The starting design is a 69-residue helical minibinder that sits against the UEV domain of ubiquitin-conjugating enzyme E2 variant 3 from Danio rerio. Every structure and binding outcome described here is computed rather than measured.

Target sequence: DVNSEPVKKVLSKYKFRDVAVEELQKVYRVYPDMKIMAGTYTSSDSLQKDLLKLVGNIPVVYQGRSYNIPILLWLLDSFPFTPPICYLRPTSSMVIREGKHVDSKGRIHLPALHNWDHPKSSVNALLAEMIGKFEEEPPLGTKS

Starting binder sequence: MLTEAERLTLKYLRERGVKVTPLAVRYARKLIKRYGTDDPRAAKFYAAKIKELAEEYGIENLDKVMEEQ

Folding the sequences together gives this model.
Amino acid sequence: DVNSEPVKKVLSKYKFRDVAVEELQKVYRVYPDMKIMAGTYTSSDSLQKDLLKLVGNIPVVYQGRSYNIPILLWLLDSFPFTPPICYLRPTSSMVIREGKHVDSKGRIHLPALHNWDHPKSSVNALLAEMIGKFEEEPPLGTKS
Amino acid sequence: MLTEAERLTLKYLRERGVKVTPLAVRYARKLIKRYGTDDPRAAKFYAAKIKELAEEYGIENLDKVMEEQ
Repeated sequence: DVNSEPVKKVLSKYKFRDVAVEELQKVYRVYPDMKIMAGTYTSSDSLQKDLLKLVGNIPVVYQGRSYNIPILLWLLDSFPFTPPICYLRPTSSMVIREGKHVDSKGRIHLPALHNWDHPKSSVNALLAEMIGKFEEEPPLGTKS
Repeated sequence: MLTEAERLTLKYLRERGVKVTPLAVRYARKLIKRYGTDDPRAAKFYAAKIKELAEEYGIENLDKVMEEQ
């Protein structure tokens, strides 16, 4: 909830917060179960930042069956003019299936993330591309 | 005098085929105030907003839309 006190505190530090809120509203209109949350992001060089994250599921149809793929998008402090950092969020019963668009740690790689140019790029377009790629090559499996 | 964000917004508008008029300058300034940032990185966003509104409502009606936005 963008109005919760922890989220409002972190959001106030975003350089483009009013643009970001509009982008998040567009996401909620398509994916109403996505949640905005505050969290601590640790970069590859071990530096920590308090950032917002978008947490939820995307629907993927594979071989006629529908799956909810849990994901997490870290929103950098210049969001939406920088791409989110995207991860799978496997449950305890899931394992990551490394592939063309997912590494062993669950980080998601897509052309939209590398060619980011807002407003041509958007979170909803990113999620649509993500769904399409995961329908071709599912990123998660069931633990056995 | 135009700020860097305003100048870039108008540049991107021109590149997108929108005639740059004093009305476009006023709307760029309204968008900067509405979104609270004059950082040049938002200029493409502002230009896209102006183009979308001009196409939807017509350039001559943009002042009415600015009152509602």

From binder helix 2, Tyr35 lies against target Asp18, Val19 and Glu22 and hydrogen-bonds to Glu22. In the following loop, Thr37 and Asp39 touch target Phe16, and Asp39 forms a salt bridge with target Lys15. On helix 3, Arg41 meets target Phe16 and the similarly charged Lys15, and hydrogen-bonds to Ser78. Binder Ala42 rests on target Phe16 and Phe81, while binder Phe45 covers target Val19, Phe81 and Pro119. Binder Lys44 pairs with target Asp117, and binder Lys49 with target Glu22, close to the target's positive Lys26. Each mutant is compared with the baseline, the best design so far.

The p.Tyr46Phe mutant is set against the starting design, and its predicted binding is about the same. The swap removes a hydroxyl from helix 3, where neither ring holds a lasting target contact. Elsewhere, binder Lys44 settles against target Asp117, and binder Arg16 nears the like charge of target Lys120. The swap is not kept.

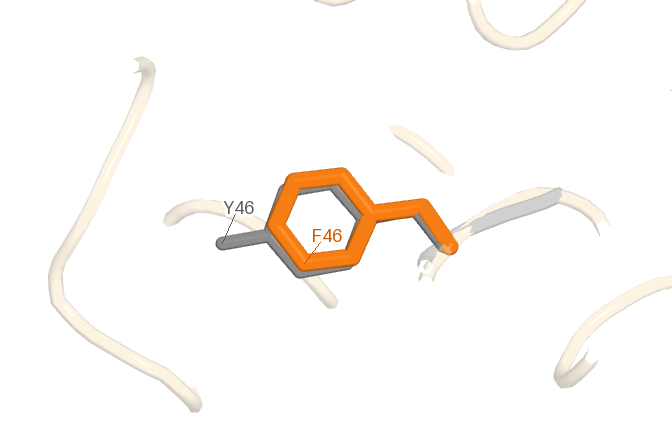
The p.Tyr46Phe site, old side chain gray and new orange, with no target residue (blue when shown) near enough to draw. In every panel, a dashed line is a polar contact in that particular model; some don't hold up in repeat predictions, and the text doesn't count them.

The pair p.Thr37Asp and p.Phe45Tyr is predicted to underperform the baseline by a wide margin and is dropped. The binder can no longer be placed reliably, so its new contacts are unknown. A carboxylate beside target Phe16, or a hydroxyl among nonpolar Val19, Phe81 and Pro119, could be costly to bury, but the two effects cannot be separated.

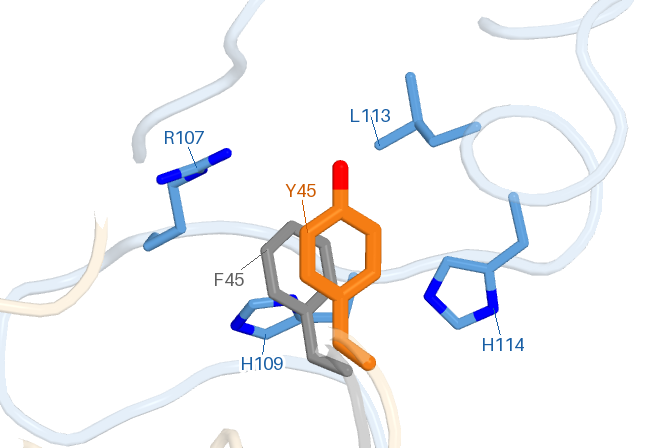
The p.Phe45Tyr site, with the binders superimposed, beside target Arg107, His109, Leu113 and His114.

With p.Leu10Ala, p.Leu13Ala and p.Met66Leu, the binder is expected to bind slightly more tightly. These positions, in helices 1 and 4, have no consistent contact with the target before or after. The only interface change is that binder Ala42 loses touch with target Phe16, which does not explain the gain. All three swaps enter the baseline.

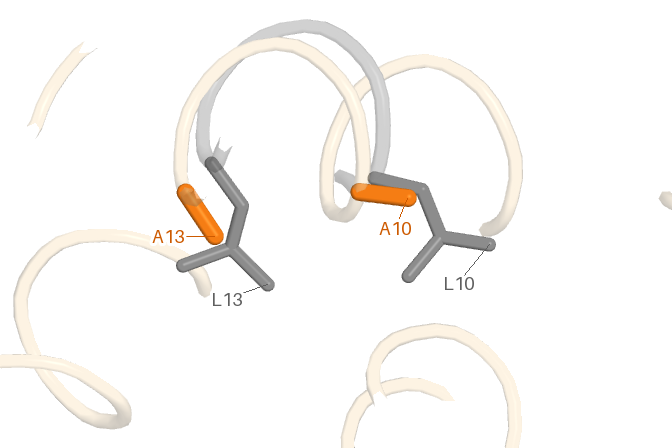
The p.Leu10Ala and p.Leu13Ala sites, with no target residue in range.

Under p.Thr37Ser, predicted affinity falls sharply. Serine still touches target Phe16, but binder Asp39 loses its salt bridge to target Lys15. Added contacts, from binder Ala42 to target Phe16 and binder Phe45 to target His118, do not compensate. Serine keeps threonine's hydroxyl and lacks its methyl, so that branch may help shape the loop or fill space against the aromatic ring. Thr37 stays.

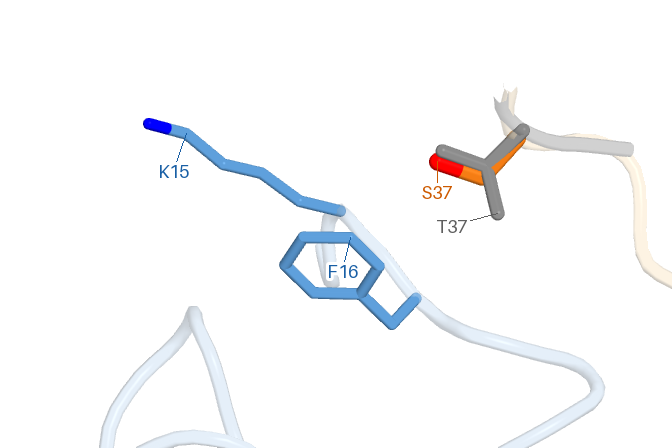
The p.Thr37Ser site beside target Lys15 and Phe16.

In the mutant carrying p.Leu23Lys and p.Tyr27Ala, the modelled interaction is roughly preserved, and the baseline stands. Neither helix 2 position engages the target in either form. Binder Phe45 loses contact with target Pro119, and the bridge from binder Asp39 to target Lys15 again disappears. Losing that bridge is therefore unlikely to account by itself for the Ser37 result.

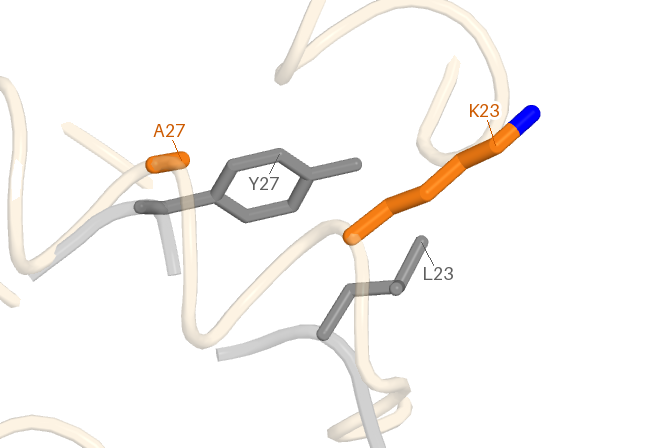
The p.Leu23Lys and p.Tyr27Ala sites, with no target residue close enough to show.

When p.Tyr35Asn with p.Phe45Arg is compared with the baseline, predicted binding is far inferior. No dependable binding arrangement emerges. Asparagine is probably too short to reproduce the tyrosine's packing and hydrogen bond at target Glu22, while arginine brings a charge to the nonpolar patch around target Val19 and Phe81. Either could be responsible, and neither is kept.

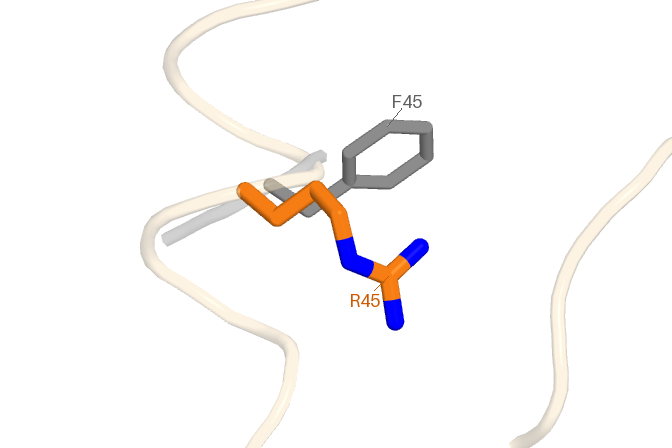
The p.Phe45Arg site, with the binders superimposed and no target residue in range.

The set p.Thr37Ile, p.Ala42Trp and p.Lys49Asn falls far short of the baseline in computed binding and is discarded. The binder's position becomes uncertain. Isoleucine removes the loop hydroxyl, tryptophan needs much more room than alanine occupies against target Phe81, and asparagine cannot form the salt bridge to target Glu22. Each is a plausible cost, but none is tested alone.

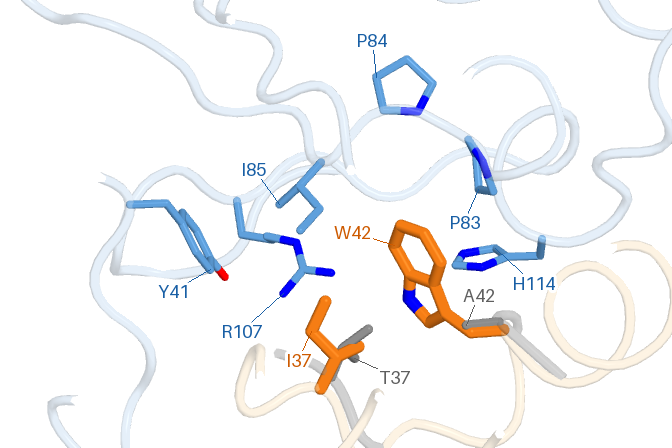
The p.Ala42Trp and p.Thr37Ile sites, with the binders superimposed, beside target Tyr41, Pro83, Pro84, Ile85, Arg107 and His114.

With p.Lys44His and p.Phe45Leu, the binder is expected to bind much less tightly. Its docking is too doubtful to assign contacts. Histidine, shorter and mostly neutral, is a poor substitute for lysine opposite target Asp117, and leucine offers no aromatic face to target Phe81 and Pro119. Both losses may contribute, and the baseline is unchanged.

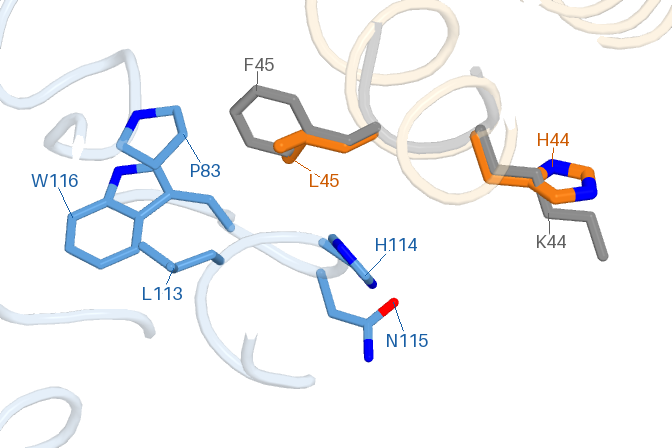
The p.Phe45Leu and p.Lys44His sites, with the binders superimposed, beside target Pro83, Leu113, His114, Asn115 and Trp116.

Under p.Leu53Ala, predicted affinity goes up, and the swap joins the baseline. Neither leucine nor alanine makes a persistent target contact here, so the contacts do not explain the result. Position 53 lies one turn beyond binder Lys49 on helix 3, and a small, helix-favoring residue might help this binding helix settle.

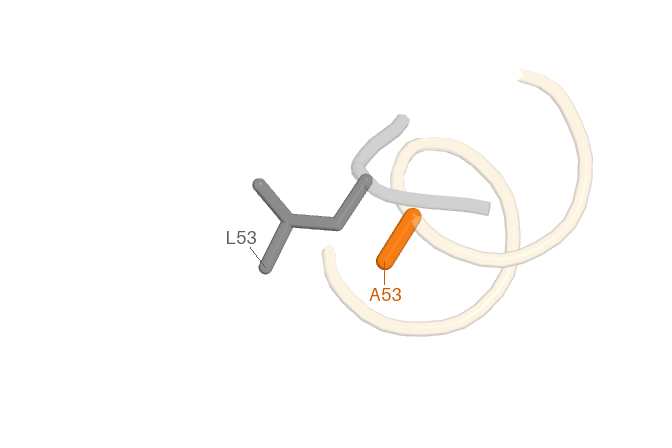
The p.Leu53Ala site, with no target residue near enough to draw.

In the mutant combining p.Tyr35Ser, p.Arg41Met and p.Lys44Thr, the modelled interaction is greatly weakened. The swaps remove the ring lying on target Asp18, Val19 and Glu22, the arginine beside target Phe16, and the charge paired with target Asp117. No trustworthy placement remains, and the loss cannot be assigned to one swap. None is carried forward.

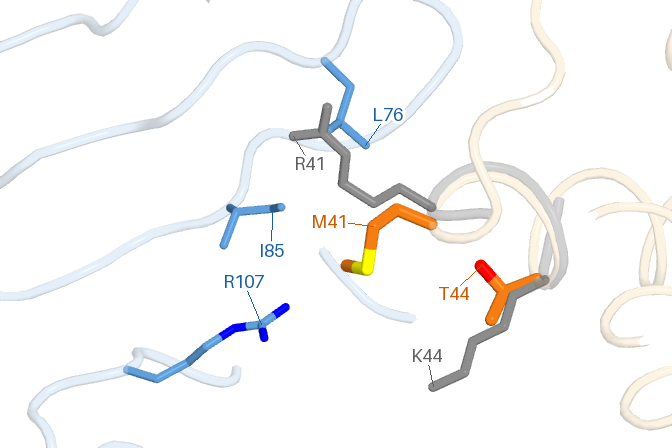
The p.Arg41Met and p.Lys44Thr sites, with the binders superimposed, beside target Leu76, Ile85 and Arg107.

Set against the baseline, p.Phe45Trp shows inferior predicted binding. Tryptophan keeps the contacts with target Val19, Phe81 and Pro119 and also reaches Glu22 and His118. Binder Arg41 now touches target Phe81, and binder Lys49 is no longer near target Lys26. These changes look favorable, yet the larger ring may fit the patch less well or shift its neighbors. Phe45 is retained.

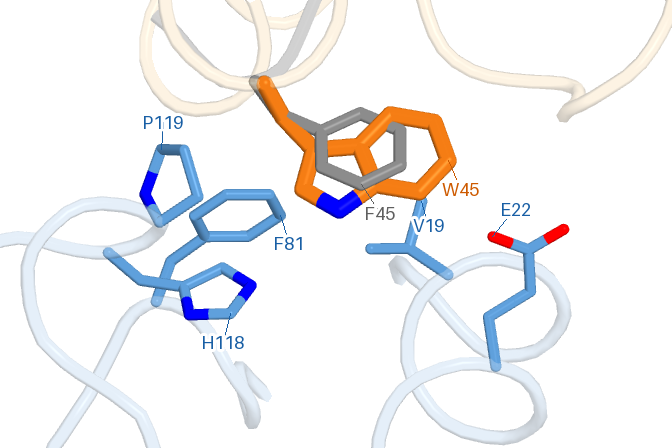
The p.Phe45Trp site among target Val19, Glu22, Phe81, His118 and Pro119.

The single swap p.Asp39Leu is computed to underperform the baseline severely. At this stage aspartate touches only target Phe16, which might seem to suit leucine, yet the mutant has no reliable seat on the target. Aspartate just ahead of a helix often caps it by accepting backbone hydrogen bonds, so a structural role is a reasonable inference. Asp39 stays.

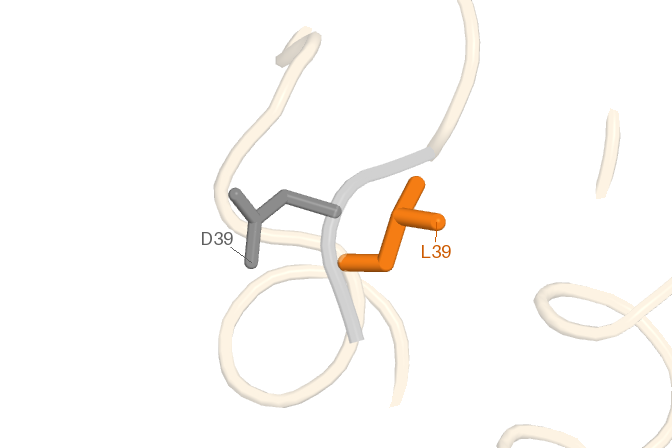
The p.Asp39Leu site, with the binders superimposed and no target residue close enough to show.

With p.Arg41Ile, the binder is expected to bind about as tightly as before. Isoleucine keeps the contact with target Phe16, adds Phe81 and removes the positive charge near target Lys15. The lack of a net gain suggests that the repulsion costs little and that arginine's hydrocarbon stem already packs adequately. The baseline keeps Arg41.

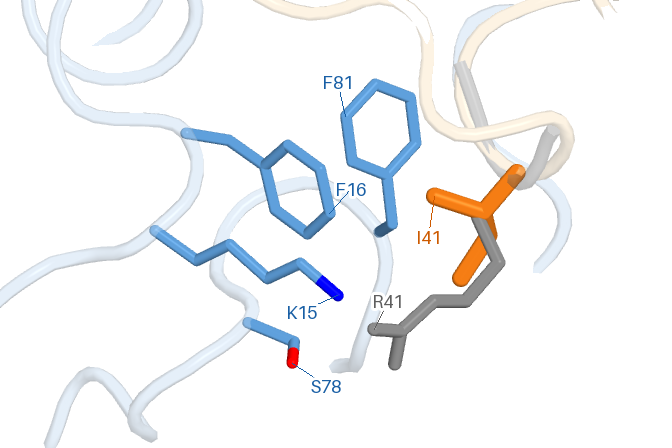
The p.Arg41Ile site with target Lys15, Phe16, Ser78 and Phe81.

Under p.Thr9Ile and p.Tyr46Phe, predicted affinity rises slightly, and both swaps are adopted. Neither position holds a stable target contact, but binder Arg41 regains its hydrogen bond to target Ser78, and binder Ala42 again meets target Phe16. The effect thus appears indirect. Although p.Tyr46Phe alone makes little difference in the starting design, the background has since changed, so Ile9 cannot take sole credit.

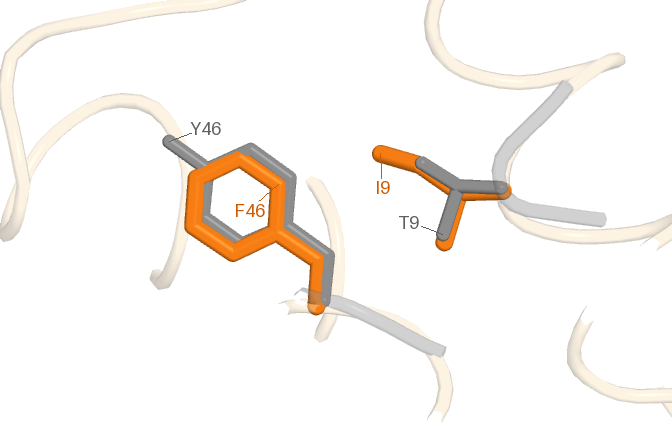
The p.Thr9Ile and p.Tyr46Phe sites, with no target residue in range.

In the mutant with p.Lys30Arg, p.Arg41Met and p.Lys64Glu, the modelled interaction is weakened. Binder positions 30 and 64 remain outside the interface. Methionine lies against target Phe16, Ser78 and Phe81 but loses the hydrogen bond to Ser78, while binder Arg34 gains a salt bridge to target Asp18. The lost bond may matter, since the tolerated Ile41 was compared with a baseline lacking it, but the other swaps could also contribute. All three are set aside.

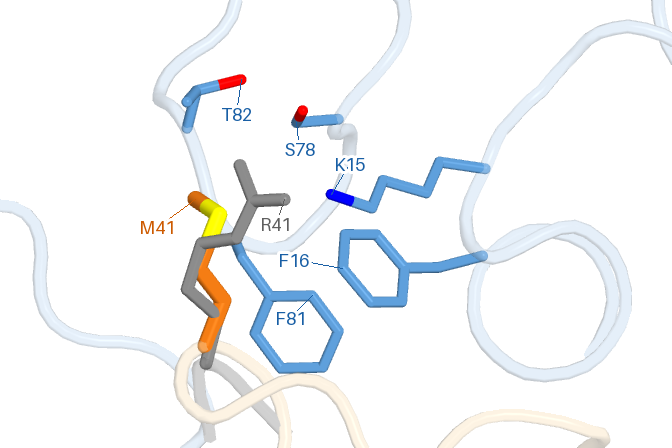
The p.Arg41Met site with target Lys15, Phe16, Ser78, Phe81 and Thr82.

The best design overall carries p.Thr9Ile, p.Leu10Ala, p.Leu13Ala, p.Tyr46Phe, p.Leu53Ala and p.Met66Leu. It is predicted to bind far better than the starting design, and its interface is modelled with confidence.

Final binder sequence: MLTEAERLIAKYARERGVKVTPLAVRYARKLIKRYGTDDPRAAKFFAAKIKEAAEEYGIENLDKVLEEQ

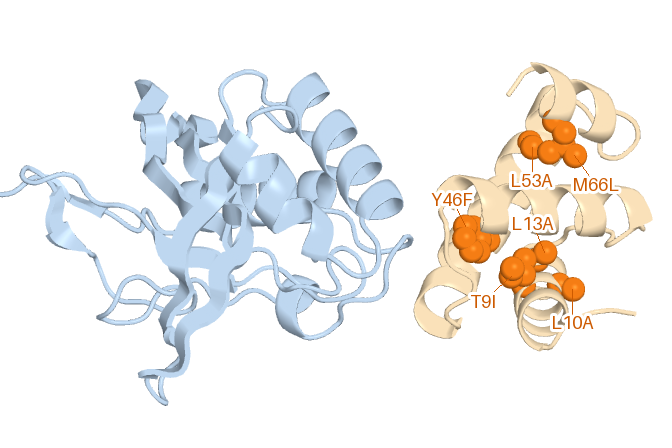
The final complex, target pale blue and binder pale orange, with side chains that differ from the start as orange spheres.

The predictions favor a binder that covers the target's nonpolar Phe16, Val19, Phe81 and Pro119 and meets the nearby acidic residues with polar partners. On the binder, this means a phenylalanine-sized ring at 45, a small alanine at 42, and a tyrosine at 35 that both packs and hydrogen-bonds to target Glu22. Lysines at 44 and 49 answer target Asp117 and Glu22. The evidence for positions 35, 42, 44 and 49 comes only from contacts and combined swaps, whereas single swaps support Phe45 and the loop residues Thr37 and Asp39. Position 41 accepts isoleucine against the target's rings, though arginine can also hydrogen-bond to target Ser78.

The predictions disfavor trimming binder Thr37 to serine, replacing Asp39 with leucine, enlarging Phe45 to tryptophan, and changing several contact residues at once. Extra contacts alone do not ensure better predicted binding. Every retained swap lies outside the direct interface, so the favored course is to preserve the contact residues and adjust the helices that support them.